# Side-chain replacements in a nanobody against a C2185-like N-terminal domain-containing protein

The target was a C2185-like N-terminal domain-containing protein from Bacillales.

Target sequence, possibly a single domain: MSKYRCIIWGTGIDYDTHINLIKYQELIGDIEIVGVTSNQAIYQKVDQIPFISKQDLRNIEFDLLIVASRKFFLEIQKEAVSLGMDHENVVNIKIFSLPNFNIDKYMHIQKSKISIFSNNCWGGLNL

Starting nanobody (VHH), numbered sequentially rather than by an antibody scheme: QVQLQESGGGSVQAGGSLKLSCAASGRLDEDLAMGWFRQAPGQDREFVATILWNGLANYADSVKGRFTISRDNAKNTGYLQMNSLKPEDTAVYYCAAYYADLSPAVENVKYWGQGTQVTVSS

In silico complex, binder last:
Amino acid sequence: MSKYRCIIWGTGIDYDTHINLIKYQELIGDIEIVGVTSNQAIYQKVDQIPFISKQDLRNIEFDLLIVASRKFFLEIQKEAVSLGMDHENVVNIKIFSLPNFNIDKYMHIQKSKISIFSNNCWGGLNL
Amino acid sequence: QVQLQESGGGSVQAGGSLKLSCAASGRLDEDLAMGWFRQAPGQDREFVATILWNGLANYADSVKGRFTISRDNAKNTGYLQMNSLKPEDTAVYYCAAYYADLSPAVENVKYWGQGTQVTVSS
């Protein structure tokens, strides 16, 4: 079973330049790409990946939102949180370019940083 | 610093076709979508079509199946092929460029063209 079910938000240049890195994570079993979404109303498959509207995100089971925007990461993160995502489960697509990247290690460090600066134990869904 | 220049507007009878062009004065950032908006007399500007640098495109429902957007990234030029034109398509057509990360809304447009008139008579 894949460790992280992921939705990618954004289908522009940041998606195109990083998608093969994410597909490698899928190949090695660390990630499953469940869908793509966007602020563009592009209702068609992208690289055989289903398009999921922003409004439907809360109806889809997934673990991680990958934001494919170098310029608007914070704005898209804030929008995703307003749609019910936990802040800690929203990541910038550029992390997949890190040397020796491992999603489990990255997410462990990320949760540690959030725990230090926040006492919010449960902001999203408990599964 | 980038200027957008539309061309190809004009008058046609209903059922006719026109092809609009939008030439950018310099290279557009690859994270910019190119799009078209239109404004009929007494109306707000409305979204018509957009195309990302990688060819992904979207259309307003009112033009789907009749209009086709394309772009030539090497020429910094976008195109809107308008077929089966109706009197309701009469408007000033504006080329636009905006960050593809954002919704295709007037407030998000970074560069506007000056507009080209399209008139469709019965």

All structures and outcomes here came from computed predictions, and no affinity was measured.

## Round 1: Ser103Asp

Relative to the starting design, Ser103Asp did essentially nothing to predicted binding. In CDR3, Ser103 had only grazed target Asn39 and Gln40. The aspartate rested against Asn39 and formed a salt bridge with target Lys54, but it also lay near the negative charge of target Glu79. Binder Asn54 stopped packing against target Asp16. Attraction and repulsion may have cancelled, and the starting design remained the running best.

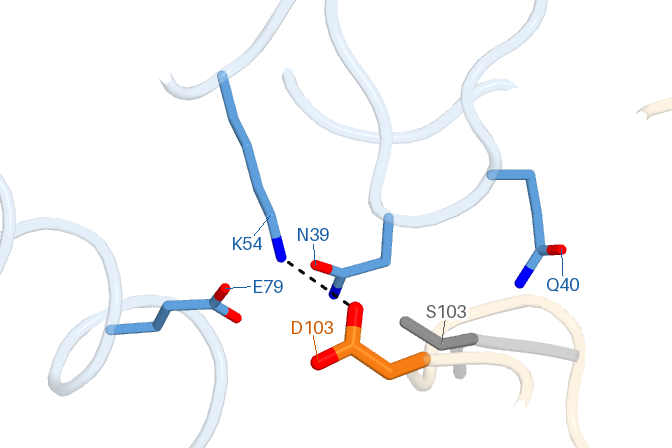
Ser103Asp, with the old side chain in gray, the new one in orange, and target Asn39, Gln40, Lys54 and Glu79 in blue. Throughout, dashed lines are the polar contacts of just the one model drawn; the text counts only contacts that most of the models share.

## Round 2: Asp31Tyr+Leu56Met

No effect on affinity was expected from Asp31Tyr+Leu56Met. In CDR1, position 31 traded salt bridges with target Arg70 and Lys71 for packing against target Ile13. In CDR2, methionine kept the leucine's contact with target Val46 but not with Ile42, and binder Asn54 lost its hydrogen bond and packing with target Asp16. The new nonpolar contact may have offset these losses. Neither replacement was kept.

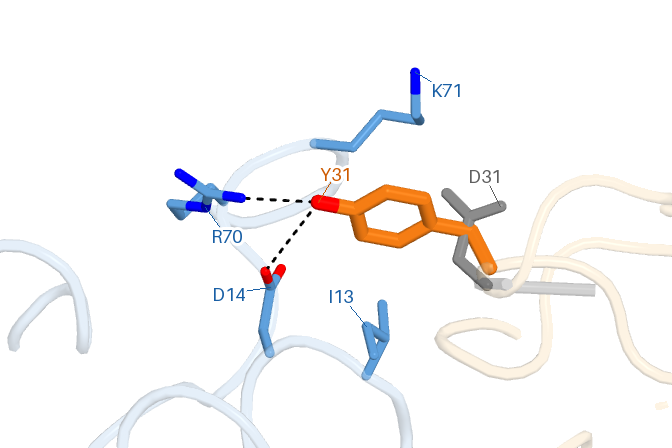
Asp31Tyr with target Ile13, Asp14, Arg70 and Lys71.

## Round 3: Tyr98Gly

Compared with the running best, the binder carrying Tyr98Gly showed a large loss of predicted affinity. Tyr98, in CDR3, had lain against target Gln40 and hydrogen-bonded to it, whereas the variant could not be placed on the target with confidence. Glycine removes the side chain and frees the backbone, so it may have loosened the whole loop.

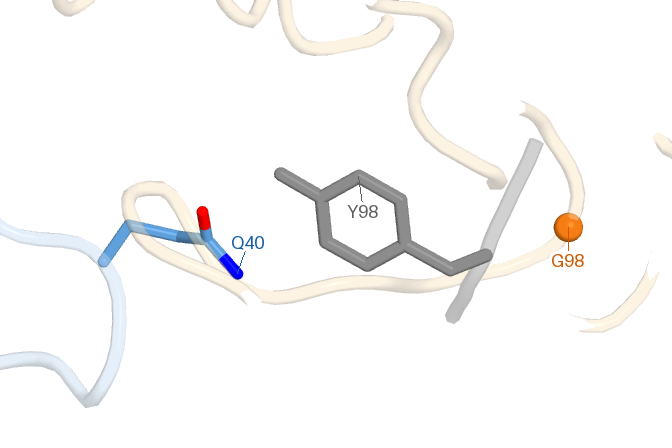
Tyr98Gly laid onto the earlier design's pose, beside target Gln40.

## Round 4: Lys110Leu

Against the target, the Lys110Leu variant was predicted to perform better than the running best. Neither side chain at this CDR3 position made a stable contact with the target, and the one change elsewhere was that binder Asn54 no longer packed against target Asp16. The contacts did not explain the gain. Lys110Leu was carried forward.

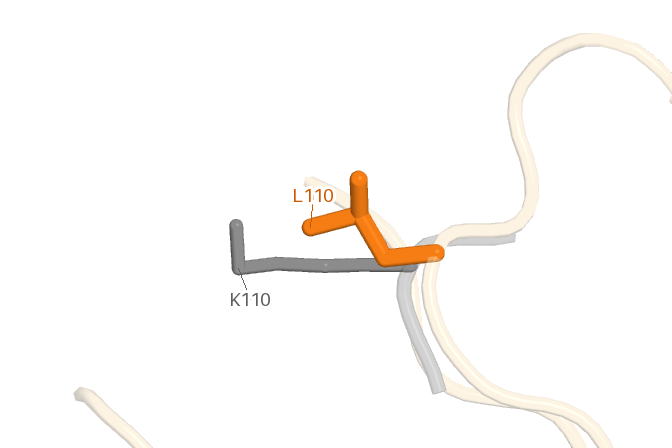
Lys110Leu, with no target residue close enough to be drawn.

## Round 5: Glu30Trp

With Glu30Trp in place, predicted binding fell. In CDR1, Glu30 had only brushed Ile13, on a target helix, and tryptophan packed against it more fully. That nonpolar pairing did not account for the loss, though the bulky ring or the missing negative charge may have carried a cost of its own. Glu30 stayed.

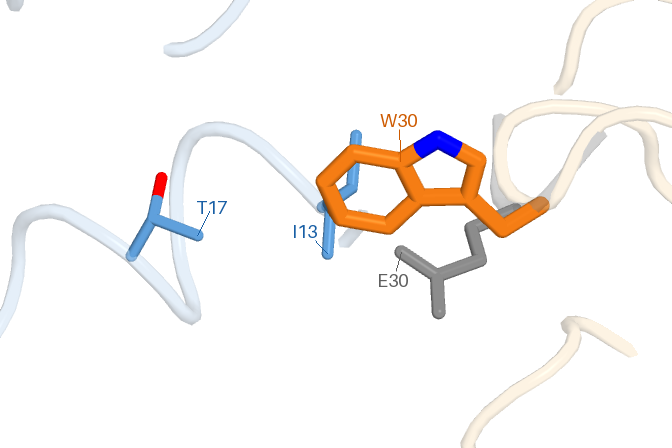
Glu30Trp with target Ile13 and Thr17.

## Round 6: Tyr98Gln+Ser103Asp

Relative to the running best, Tyr98Gln+Ser103Asp greatly improved predicted binding. Gln98 gave up the tyrosine's hydrogen bond and most of its contact with target Gln40, and the backbone of binder Ala100 also lost its bond to that residue. CDR2 took over, with Thr50 hydrogen-bonding to Gln40 and Leu52 packing against it, while binder Asn54 regained its packing with target Asp16. Asp103 again met target Asn39 and bridged to Lys54, near Glu79.

Ser103Asp alone had been neutral, which suggested that the smaller residue at 98 let the contacts around Gln40 rearrange. However, that earlier test lacked Leu110 and Tyr98Gln was never tried alone, so the gain could not be assigned to either. Both were carried forward.

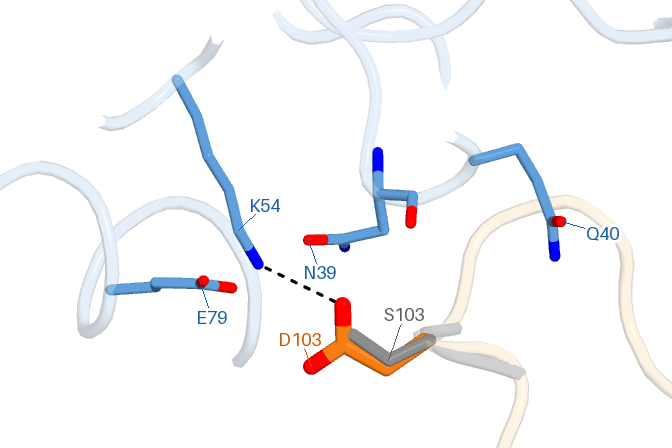
Ser103Asp with target Asn39, Gln40, Lys54 and Glu79.

## Round 7: Tyr99Ser+Ala100Leu

The predicted effect of Tyr99Ser+Ala100Leu on affinity was strongly detrimental. In CDR3, Tyr99 had lain against target Lys71 and Phe72, and Ala100 had lightly touched target Gln40. No reliable binding pose emerged for the variant. Serine cannot supply a ring's broad surface, and leucine may have crowded the alanine's site, so either could have been responsible.

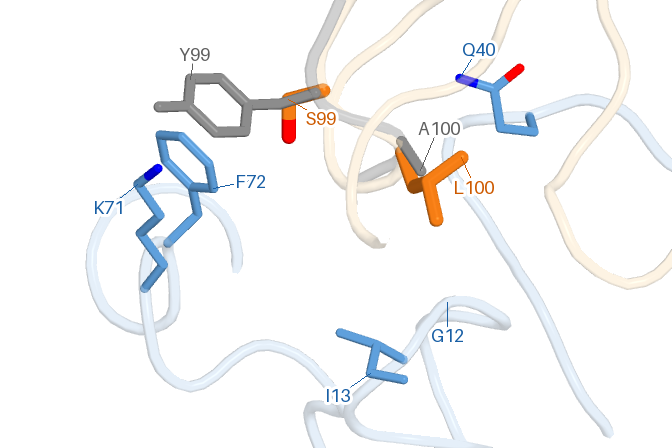
Tyr99Ser+Ala100Leu with target Gly12, Ile13, Gln40, Lys71 and Phe72.

## Round 8: Asn58Gly

In comparison with the running best, the binder carrying Asn58Gly showed no real change in computed affinity. In CDR2, Asn58 had hydrogen-bonded to target Gln40 and packed against Gln40 and Ala41, while glycine only skimmed Ala41 and Ile42. Its neighbours appeared to compensate. Binder Tyr59 formed a backbone-to-backbone hydrogen bond with Ala41, and binder Thr50 and Leu52 gained packing with Gln40 and Ile42, respectively. Asn58 was retained.

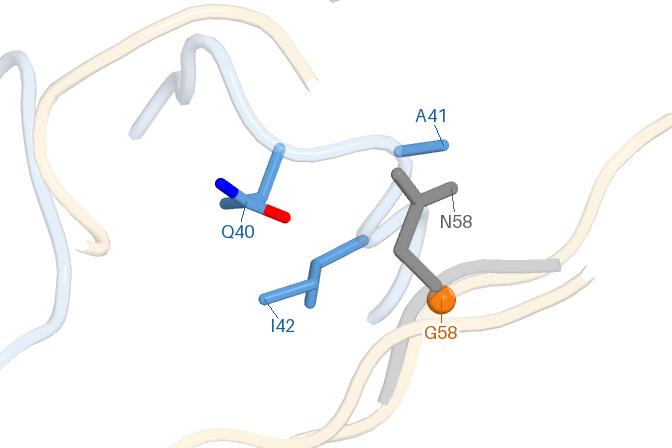
Asn58Gly with target Gln40, Ala41 and Ile42.

## Round 9: Asn58Leu

The Asn58Leu variant was predicted to perform far worse against the target than the running best. The binder adopted a different pose, in which Leu58 lay against target Trp122 instead of Gln40 and Ala41. Since glycine had been tolerated, the lost hydrogen bond was unlikely to be the whole cause. More plausibly, a branched nonpolar side chain fitted poorly against this target loop.

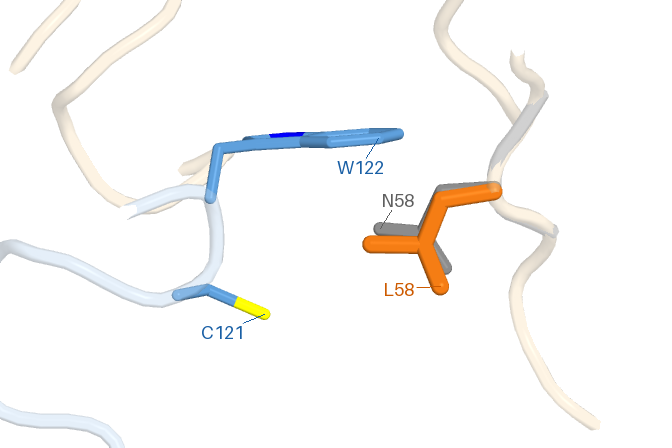
Asn58Leu with target Cys121 and Trp122, the old binder laid onto the new pose.

## Round 10: Asp101Val

With Asp101Val in place, modelled binding fell sharply. In CDR3, Asp101 had hydrogen-bonded to target Ser69, packed against Ser69 and Phe72, and bonded through its backbone to target Asn39. Valine removed a negative charge near target Asp14, yet the variant had no dependable placement. The polar bond to Ser69, or the loop shape that aspartate allowed, probably mattered more than that repulsion.

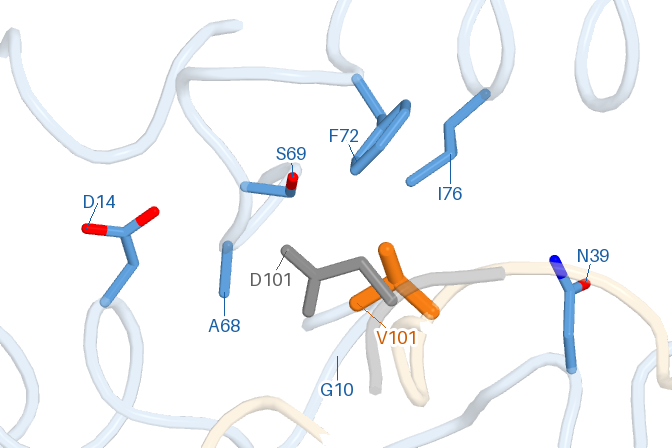
Asp101Val with target residues including Asp14, Asn39, Ser69 and Phe72.

## Round 11: Ala100Ser+Asp101Glu

Relative to the running best, Ala100Ser+Asp101Glu greatly reduced predicted binding. Ser100 kept a glancing contact with target Gln40 and added one with Gly12. Glu101 reproduced the aspartate's contacts with target Asn39, Ser69 and Phe72, and still lay near Asp14. These similar contacts left the loss unexplained, although both replacements added bulk where CDR3 may have had little room.

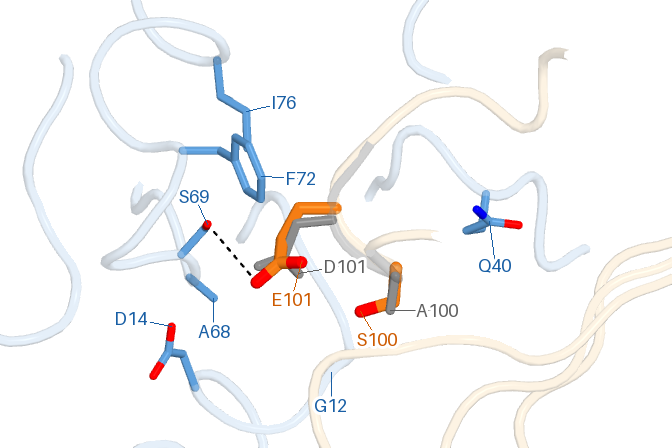
Ala100Ser+Asp101Glu with target residues including Gly12, Asp14, Gln40, Ser69 and Phe72.

## Round 12: Glu30Asp+Leu102Asn

The expected effect of Glu30Asp+Leu102Asn on affinity was severely detrimental. In CDR3, Leu102 had packed against target Phe72 and made a backbone hydrogen bond to Gln40. The variant bound in another pose, leaving Asn102 without a lasting contact. Position 30 moved from target Ile13 to hydrogen-bond with Trp9, Ser38, Asn39 and the Gln40 backbone. A polar amide is a poor substitute for leucine beside a phenyl ring, but the two replacements were not tested separately.

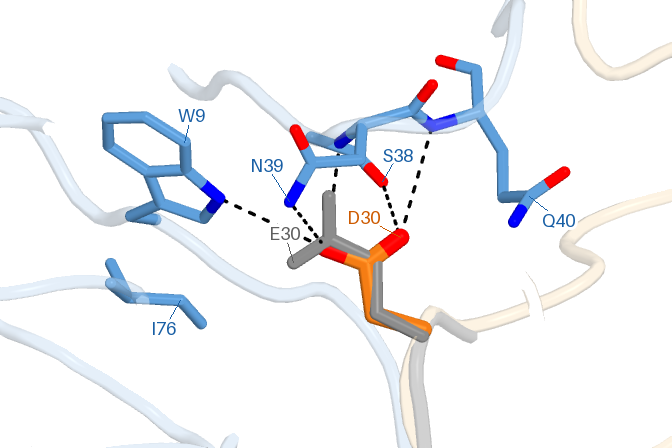
Glu30Asp with target Trp9, Ser38, Asn39 and Gln40, the old binder laid onto the new pose.

## Round 13: Glu30Asp+Leu56Ile

Compared with the running best, the binder carrying Glu30Asp+Leu56Ile showed a steep loss of predicted affinity. The pose changed again, and Asp30 made the same bonds as in round 12. Leu56 had covered target Thr11, Ile42 and Val46, whereas Ile56 held no consistent contact. The shared Glu30Asp may have favored this other pose, though it was never tried alone. In both rounds, its new hydrogen bonds failed to make up for what was lost.

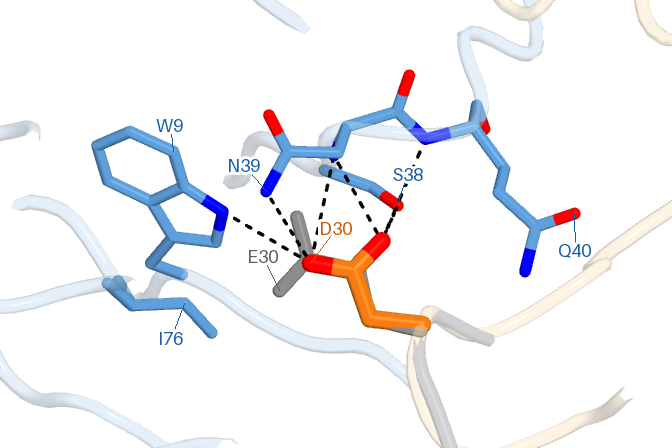
Glu30Asp near target Trp9, Ser38, Asn39 and Gln40, with the old binder overlaid on the new pose.

## Round 14: Glu30Arg+Leu102Tyr

Against the target, the Glu30Arg+Leu102Tyr variant was computed to perform far worse than the running best. Arg30 kept only slight contact with target Ile13, while Tyr102 preserved the backbone bond to target Gln40 and the packing with Phe72. Binder Tyr99 and Asp101 lost their packing with target Lys71 and Ser69, respectively, and Asp101 drew away from target Asp14. Binder Lys64 newly met target Tyr43. The larger ring may have displaced its CDR3 neighbours, but the charge reversal at 30 could also have contributed.

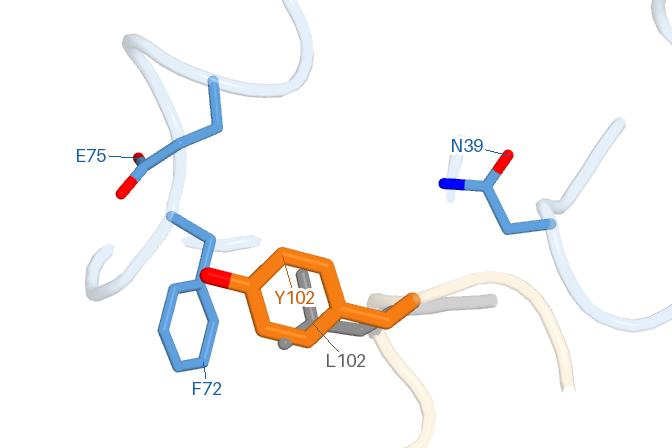
Leu102Tyr with target Asn39, Phe72 and Glu75.

## Round 15: Pro104Asn

With Pro104Asn in place, predicted binding dropped steeply. Pro104 had made only marginal contact with target Asn39 and Gln40, yet without it the binder could not be positioned reliably. Proline restricts the backbone, so its likely role was to hold the preceding CDR3 residues in shape.

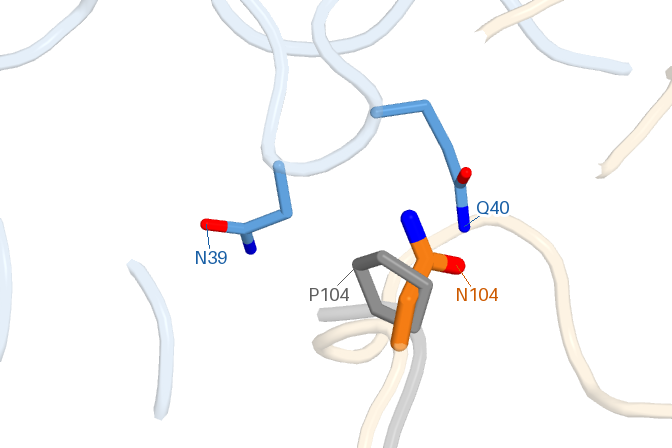
Pro104Asn laid onto the earlier design's pose, beside target Asn39 and Gln40.

## Round 16: Leu56Phe+Tyr99His

Relative to the running best, Leu56Phe+Tyr99His reduced predicted binding. Phe56 covered target Thr11, Ile42 and Val46 as leucine had, although nearby binder Asn54 lost its packing with target Asp16. His99 stayed against target Phe72 but no longer reached Lys71. Either the smaller ring at 99 or the extra bulk at 56 could have caused the decline, and neither was kept.

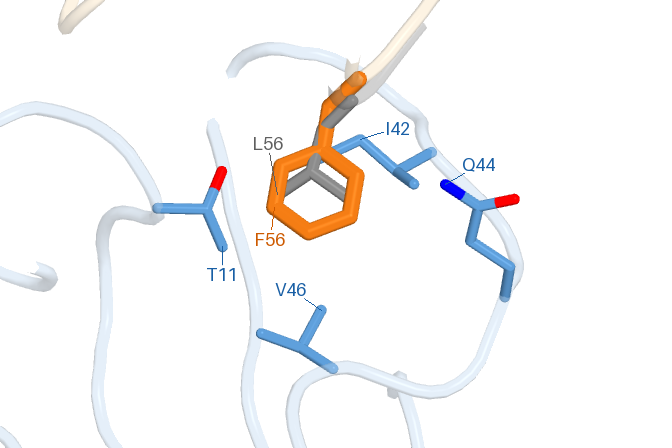
Leu56Phe with target Thr11, Ile42, Gln44 and Val46.

## Tyr98Gln+Ser103Asp+Lys110Leu

The best design overall came from round 6 and carried Tyr98Gln+Ser103Asp+Lys110Leu. It was predicted to bind far better than the starting nanobody, with a confidently modelled interface.

Final sequence: QVQLQESGGGSVQAGGSLKLSCAASGRLDEDLAMGWFRQAPGQDREFVATILWNGLANYADSVKGRFTISRDNAKNTGYLQMNSLKPEDTAVYYCAAQYADLDPAVENVLYWGQGTQVTVSS

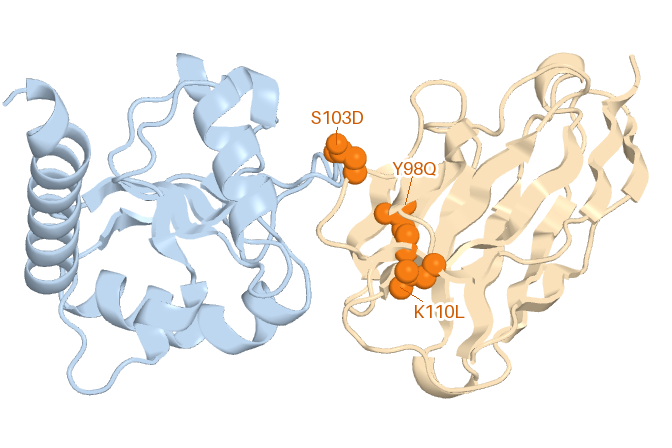
The final complex, with the target in pale blue, the binder in pale orange and the side chains that differ from the start as orange spheres.

## What the predictions favored

The predictions favored a CDR3 spanning the target loops at Asn39–Gln40 and Ser69–Phe72. Its preferred residues were a large aromatic, Tyr99, against target Lys71 and Phe72, a small Ala100, a short polar Asp101 bonded to target Ser69, a nonpolar Leu102 on Phe72, and a rigid Pro104. Evidence for positions 99, 100 and 102 came only from paired replacements. Gln98 helped in combination with Asp103, which bridged to target Lys54, and Leu110 helped without a stable contact.

In CDR2, the favored design surrounded target Gln40 with Thr50, Leu52 and Asn58, bonded Asn54 to target Thr11 and Asp16, and set nonpolar Leu56 against target Thr11, Ile42 and Val46. In CDR1, it kept Glu30 beside target Ile13 and paired Asp31 with target Lys71, although that salt bridge appeared exchangeable.

The predictions argued against glycine at binder position 98, leucine at 58, valine at 101 and asparagine at 104. Every variant that altered Glu30 or the stretch from Tyr99 to Leu102 fared worse, even when the replacements were chemically conservative.